# Reading a nanobody's interface with a VapC-family toxin, one substitution at a time

The binder covers a patch of helices and loops rich in arginines, with acidic residues, a tryptophan and some greasy side chains among them. The target is a type II toxin-antitoxin system VapC family toxin from Planctomycetia; such toxins are typically ribonucleases held in check by a partner antitoxin. Every structure and every verdict here is computed, and no experiment stands behind them.

Target sequence: MIFLDTDHFSVATRRHDSKHATLCEQLRNATEPVFLPVVTVEEQLRGWLAQIHAARDEGRRVDGYRKLIRLIEVLPDWDVVPWDVEAAEEFIRQRKQGVRIGSQDLRIASLAITHDAILLTRNAKDFSRVVGLRFQSWLD

Starting nanobody: DVQLQASGGGSVQAGGSLRLSCVASQNIDDFYAMGWYRQVPGSQRERVALIKFNRISIAGSVEGRFTISRDNAKNSIYLQMNNLKPEDSAVYYCRARDGYSYWGQGTQVTVSS

Co-folded model of the target and the binder:
């Protein structure tokens, strides 16, 4: 199983990103199926909600709502991995072992560990601290 | 700016076969997903088949009867429909996704008993 973080999901769903074609080709040539952690979905939603709330005029608010609607339209194409008890237990175990990265990053990592998935991420600095996580970047 | 042309619809008797084609105006490697949808008047469009990266998904109602494929050299996807039933009668649409959604014009499939 291959799990996408926010950066990889954004590139895969943004045609005009300079890395879009290369990432999609690599994902197409991969032998393992591609999944989207629900925490990645939450981060996307949180980002657009923050833009909508911070908008200083209705033109920017229209843009924020368009992006939210586009996300809602994209998600049915994806296999979303839910947060579950096994991932929550892994999260607690990592915290008890002293792993101190952001909670949402550790939740994504915990899902990846319990599914024996490779996480695609650009955040090697934080994720290198998580014991038992397989990760790499396809955007560097 | 993206155009999809669907073709291959028609009338057939129950138990028959049809093959739908969808040709894209650009390299289909630019899409993370392509698929087939169908719509009966008065209903929502329903997904019939999807290719997302390296995976194929087929709707349960047509599993074992319909097959989706792609041909990158022809910028095309296909829907092979076997053992057709009257309930498969609908307008069939192809769709492509790169973050935005692009729809082809529909092609009518009519299956008579």
């Amino acid at each position: 199983m291959i799990f996408l973080d926010t950066d990889h999901f954004s590139v895969a769903t943004r045609r005009h990103d300079s890395k879009h074609a290369t990432l999609c080709e690599q994902l197409r040539n991969a032998t393992e199926p591609v999944f989207l952690p629900v925490v990645t979905v939450e981060e996307q939603l949180r980002g657009w909600l923050a833009q909508i709330h911070a908008a200083r005029d209705e033109g920017r608010r229209v843009d924020g709502y368009r992006k939210l609607i586009r996300l809602i339209e994209v998600l049915p194409d994806w296999d979303v991995v839910p947060w579950d008890v096994e991932a929550a237990e892994e999260f607690i175990r990592q915290r008890k072992q002293g792993v101190r990265i952001g909670s949402q990053d550790l939740r994504i990592a915990s899902l990846a560990i319990t599914h024996d998935a490779i996480l695609l991420t650009r955040n090697a600095k934080d994720f290198s601290r998580v014991v038992g996580l397989r990760f790499q970047s396809w955007l560097d | 700016d993206v155009q999809l042309q669907a073709s291959g619809g028609g009338s057939v008797q129950a138990g028959g076969s049809l093959r739908l084609s969808c040709v894209a105006s650009q390299n289909i490697d630019d899409f993370y997903a392509m698929g087939w949808y169908r719509q009966v008047p008065g209903s929502q469009r329903e997904r019939v088949a999807l290719i997302k990266f390296n995976r194929i998904s087929i709707a349960g109602s047509v599993e074992g009867r319909f097959t989706i494929s792609r041909d990158n050299a022809k910028n095309s996807i296909y829907l092979q429909m076997n053992n057709l039933k009257p309930e498969d009668s609908a307008v069939y649409y192809c769709r492509a996704r790169d973050g935005y959604s692009y729809w082809g014009q529909g092609t009518q499939v009519t299956v008579s008993s």

Residues are numbered sequentially along each chain as shown. In the starting model, the binder's CDR1 loop offers D29 to the target's R28 and Y32 to T13, D77 and W78. From CDR2, F53 packs among C24, L27, R28, V34 and W78, while K52 and N54 reach nearby loops. From CDR3, R97 pairs with D77, D98 with R15, and Y100 meets R70. Each round changes the incumbent, the best design so far.

1. F53 sits in CDR2. What does F53->Y do, keeping the ring but adding a hydroxyl? It is predicted to be strongly harmful, and the incumbent stays. The phenylalanine packs on the target's C24, L27, R28, V34 and W78; with tyrosine the model no longer settles on a dependable pose. Perhaps the added polar group is unwelcome among largely nonpolar neighbors.

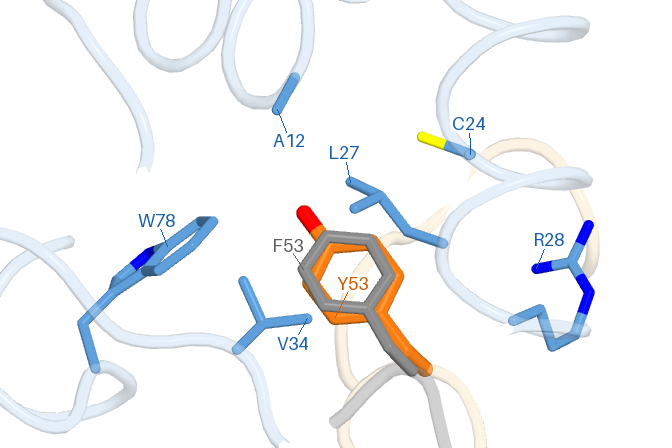
F53->Y in close-up, old side chain gray, new one orange, and target residues including L27, V34 and W78 blue. Each close-up shows one of several predicted models, with close polar atoms joined by dashes; only those that persist from model to model count as bonds in the text.

2. What if the acid at D98, in CDR3, gives way to a large aromatic, D98->W? This too is predicted to be strongly harmful, so the incumbent is unchanged. D98 forms a salt bridge and a backbone-to-backbone hydrogen bond with the target's R15. Tryptophan has no negative charge to offer that arginine, a likely reason the prediction loses its footing.

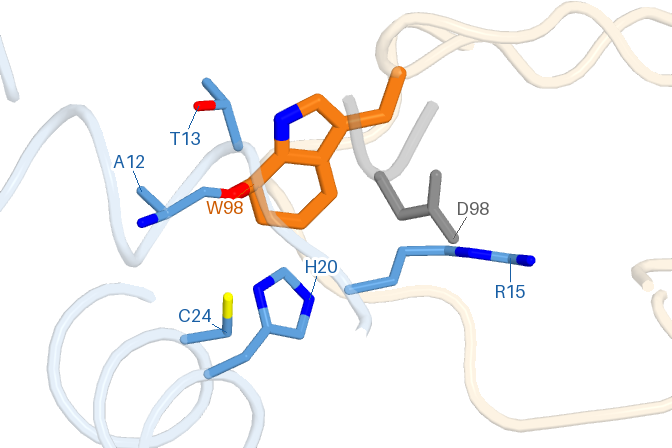
D98->W in close-up, with target residues including T13, R15 and H20.

3. Back at position 53, could a flexible, nonpolar chain do the ring's job, as in F53->M? The substitution is predicted to be strongly harmful, and phenylalanine remains. No reliable placement emerges, so methionine's own contacts cannot be read. Since methionine is greasy too, the aromatic ring itself probably matters here.

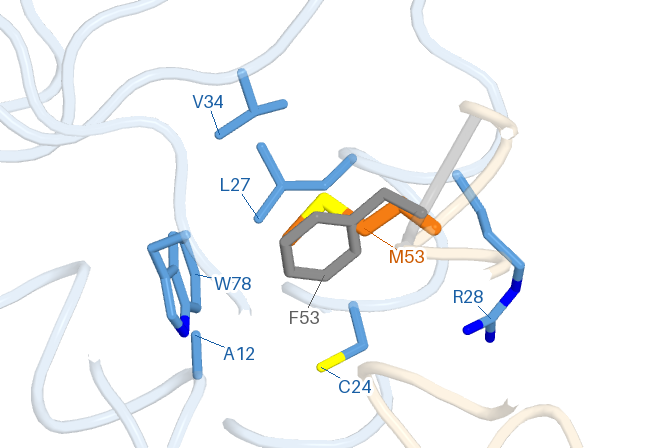
F53->M laid onto the earlier design's pose, with target residues including L27, V34 and W78.

4. Y100 is another CDR3 residue. Does Y100->R, trading an aromatic for a positive charge, suit its surroundings? Here it is predicted to be strongly harmful, and the incumbent holds. The tyrosine packs on and hydrogen-bonds to the target's R70, whereas the arginine version has no trustworthy pose. Two positive charges would be expected to repel.

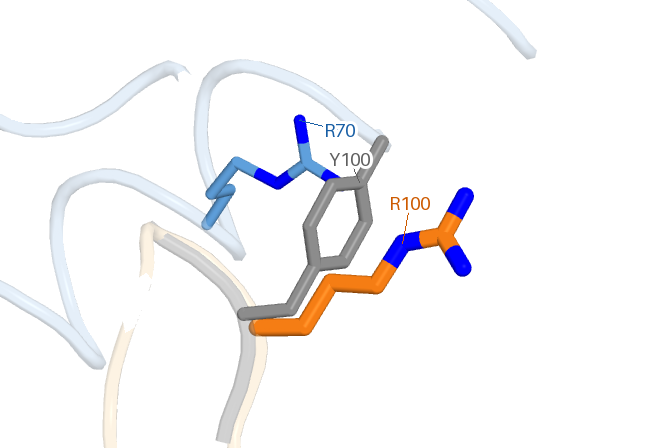
Y100->R in close-up, with the target's R70.

5. In CDR1, what becomes of the interface when Y32->I swaps an aromatic with a hydroxyl for a branched aliphatic? Strongly harmful, the prediction says, and Y32 stays. It packs on the target's T13, D77 and W78 and hydrogen-bonds to D77. Isoleucine cannot make that side-chain hydrogen bond, and the modelled complex becomes uncertain.

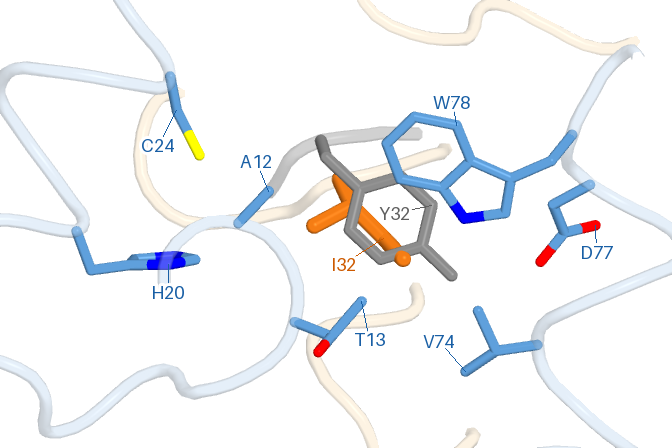
Y32->I in close-up, with target residues including T13, D77 and W78.

6. D29, also in CDR1, is acidic. What follows from D29->L, which removes the charge? The substitution is predicted to be helpful, and L29 joins the incumbent. The salt bridge with the target's R28 disappears, but the backbone hydrogen bond and the packing on R28 survive. Nearby, K52 and N54 exchange some of their contacts. These changes don't clearly explain the gain; one possibility is that the buried charge cost more than it returned.

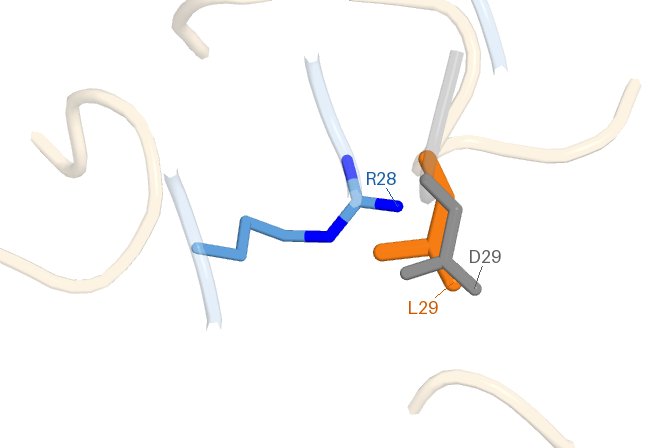
D29->L in close-up, with the target's R28.

7. Now K52, in CDR2: how does K52->M fare, replacing a charged chain with a nonpolar one of similar length? It is predicted to be helpful, and M52 is carried forward with L29. Lysine's salt bridge with the target's D79 and its hydrogen bond to the backbone of D77 go, while methionine packs on D77 and W78. The binder's R55 picks up a salt bridge with D79, and N54 again bonds to the backbones of A30 and E32. A greasy chain plausibly suits the tryptophan better.

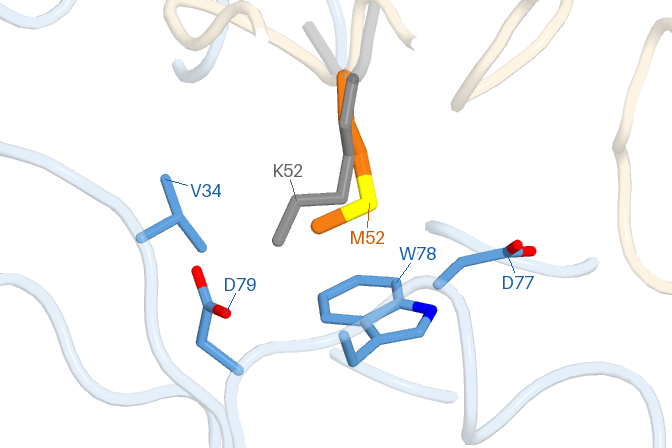
K52->M in close-up, with the target's V34, D77, W78 and D79.

8. Next door, can N54->V replace a polar amide with a small nonpolar chain? That is predicted to be strongly harmful, so N54 remains. Asparagine packs on the target's R28 and its side chain bonds to the backbones of A30 and E32. Valine, unable to form such bonds, only grazes this region. A new backbone hydrogen bond from F31 to R28 does not rescue the design.

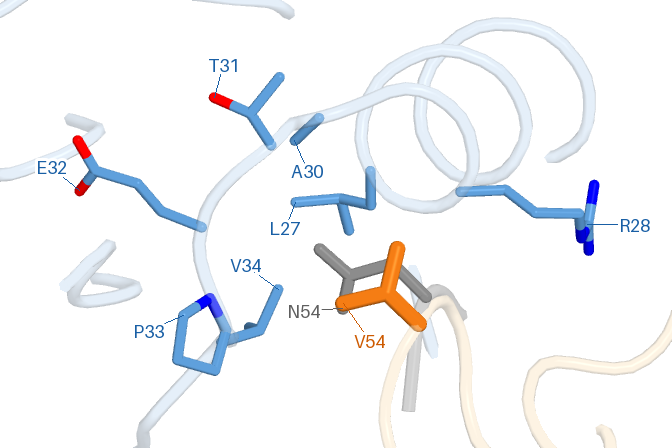
N54->V in close-up, with target residues including R28, A30 and E32.

9. D98 is tested again, this time with its charge reversed: what does D98->R do? As predicted, it is strongly harmful, and the incumbent keeps its acid. In the current model D98 has a salt bridge with the target's R15 and a backbone-to-backbone hydrogen bond with R14. The variant yields no pose worth trusting, and a positive charge facing two arginines is a likely culprit.

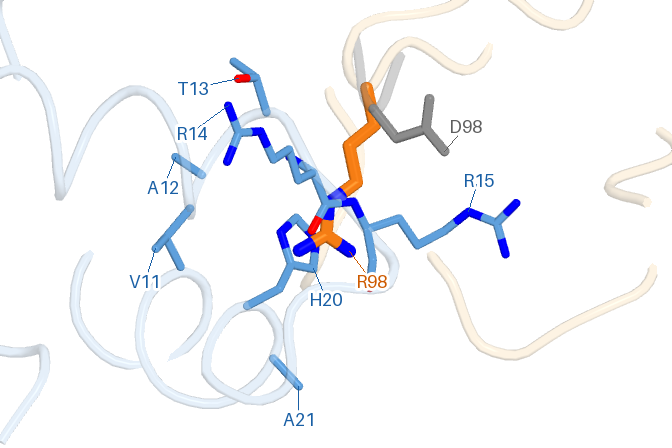
D98->R laid onto the earlier design's pose, with target residues including R14, R15 and H20.

10. F31 is in CDR1. Would F31->Y, an added hydroxyl, change much? The substitution is predicted to be harmless, with no real gain, so F31 stays. Tyrosine still packs on the target's R15 and adds a hydrogen bond to it, but D98 loses its backbone bond with R14. The gain and loss may roughly cancel.

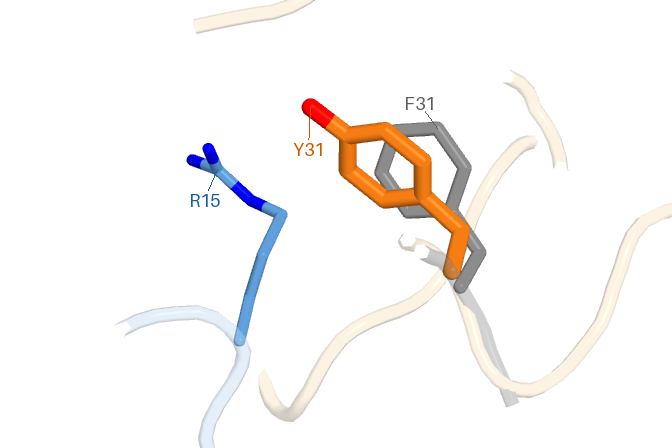
F31->Y in close-up, with the target's R15.

11. What if R95, in CDR3, shrinks to a small neutral residue, R95->S? This is predicted to be harmless, and the incumbent is kept. The arginine's salt bridge with the target's D77 vanishes and serine finds no steady partner. Yet Y37 gains a hydrogen bond to D77, while Y32 shifts its own from D77 to W78. That rearrangement may compensate for the missing charge.

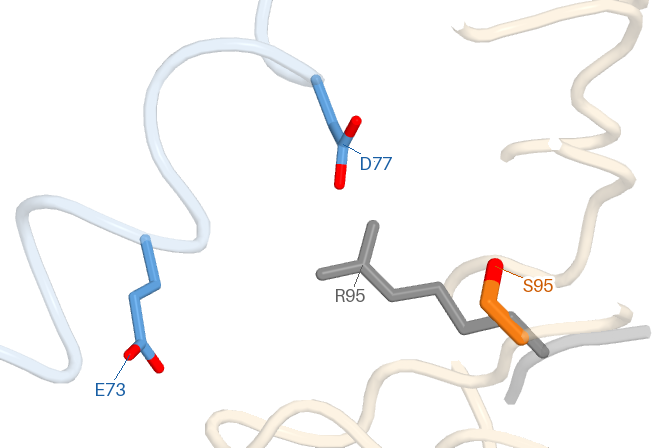
R95->S in close-up, with the target's E73 and D77.

12. Y32->H retains a ring that can hydrogen-bond, but a smaller one. Is that close enough? Apparently not: it is predicted to be strongly harmful, and tyrosine holds its place. Histidine keeps the hydrogen bond to the target's D77 and packs on T13, V74 and W78, but no longer on D77. F53 also loses V34, and R95 loses its salt bridge with D77. The smaller ring may fill the site less well.

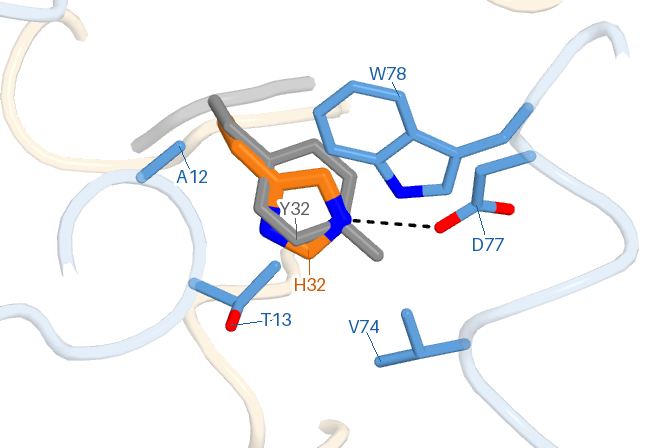
Y32->H in close-up, with target residues including V74, D77 and W78.

13. Y100->R returns, now alongside L29 and M52. Does the new background matter? This time it is predicted to be harmless, though not better, so Y100 stays. The hydrogen bond and packing on the target's R70 give way to two like charges close together, and D98 loses its backbone bond with R14. Why the altered design tolerates this is not evident from the contacts.

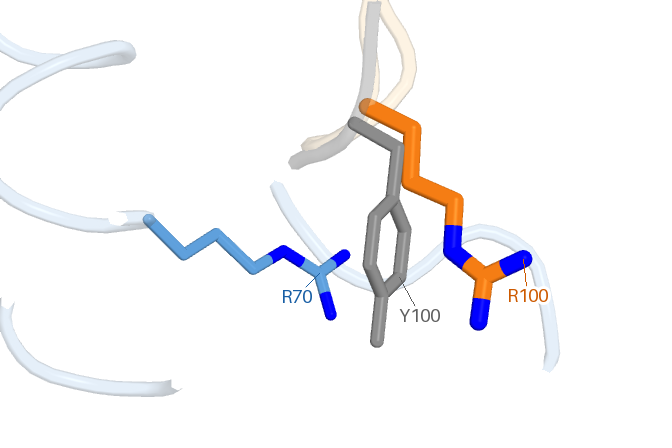
Y100->R in close-up, with the target's R70.

14. F53->Y also gets a second hearing in the newer background. Does the extra hydroxyl fit now? It is still predicted to be strongly harmful, and F53 remains. The pose is readable this time: tyrosine packs on the target's C24, L27, R28 and W78, but not V34. So small a contact change hardly accounts for so large a drop, though a polar group in a greasy setting could contribute.

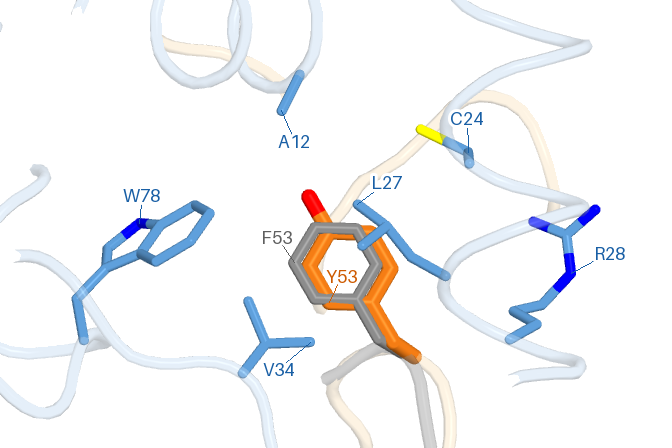
F53->Y in close-up, with target residues including C24, V34 and W78.

15. Could leucine, flexible and nonpolar, stand in at position 32, as Y32->L? That is predicted to be strongly harmful, leaving the incumbent alone. Only packing on the target's W78 remains; contact with T13 and D77 is gone, and F53 lets go of V34. Leucine lacks both the ring and the hydroxyl, which probably explains much of the loss.

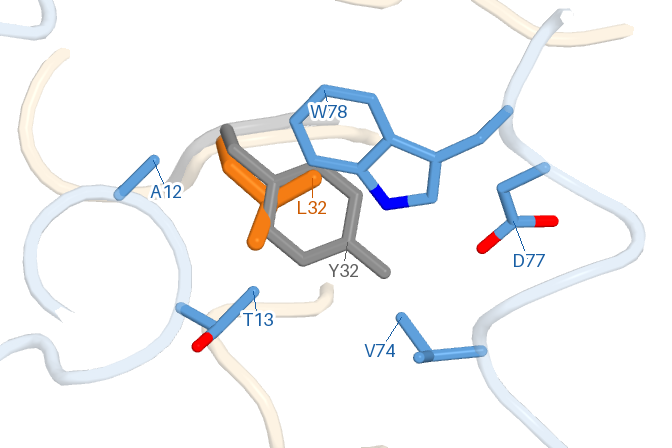
Y32->L in close-up, with target residues including T13, D77 and W78.

16. Y102, in CDR3, lies at the interface's edge. Does Y102->T, a much smaller side chain, matter there? It is predicted to be harmful, plainly though not drastically, so Y102 stays. The tyrosine only brushes the target's R15, and threonine has no steady contact. D30 and F31 also stop packing on R15, though, so the bulky ring may help support its neighbors.

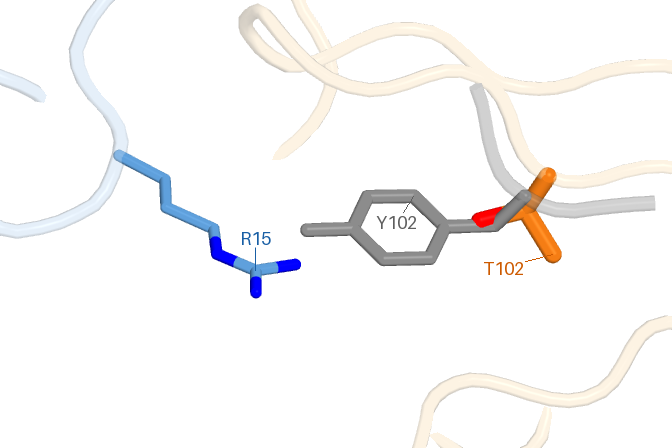
Y102->T in close-up, with the target's R15.

17. R97, in CDR3, carries a positive charge. What does R97->M do by making it nonpolar? The substitution is predicted to be helpful, and M97 enters the incumbent. The salt bridge with the target's D77 and the hydrogen bond to the backbone of E73 are lost, while methionine packs on V74 and D77. R95 takes up the bond to E73's backbone, and Y37 gains one to D77. With R95 covering the polar role, a greasy residue may suit position 97 better.

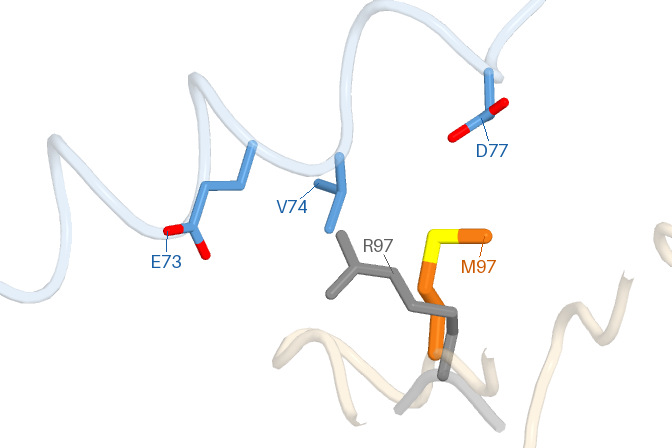
R97->M in close-up, with the target's E73, V74 and D77.

The best design overall carries D29->L/K52->M/R97->M, and is predicted to be far better than the start.

Final nanobody: DVQLQASGGGSVQAGGSLRLSCVASQNILDFYAMGWYRQVPGSQRERVALIMFNRISIAGSVEGRFTISRDNAKNSIYLQMNNLKPEDSAVYYCRAMDGYSYWGQGTQVTVSS

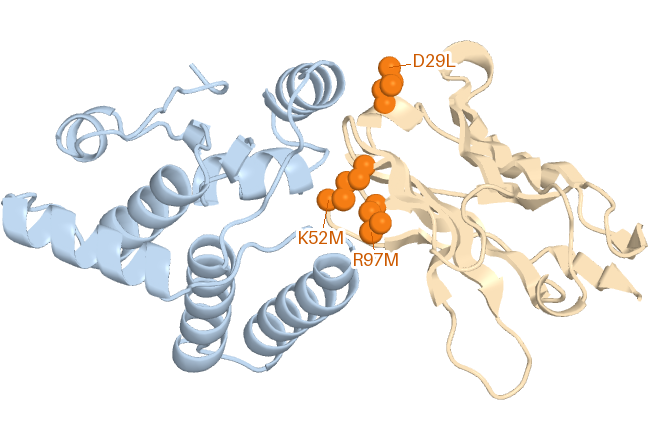
The whole final complex, target pale blue and binder pale orange, with the side chains that differ from the start as orange spheres.

What does this target want from a binder? The predictions favor an aromatic, purely nonpolar residue at 53, where both tyrosine and methionine fail, and tyrosine at 32, where isoleucine, leucine and histidine all fall short. They favor an acid at 98 to face the target's R15, and asparagine at 54 to reach the backbones of A30 and E32.

Elsewhere, losing charge can pay: leucine at 29 and methionine at 52 and 97 are each favored over the charged residues they replace. In the final model, the binder's R55 pairs with D79, while R47 and R95 pair with D77, so some charge still appears useful. R95 was replaceable while R97 was present; whether it still is beside M97 is untested. Position 31 accepts phenylalanine or tyrosine, and 102 favors tyrosine over threonine. Arginine at 100 depends on the background, so tyrosine is the safer choice.

The things to avoid are a positive charge or a bulky neutral ring at 98, polar additions at 53, and the loss of the side-chain amide at 54.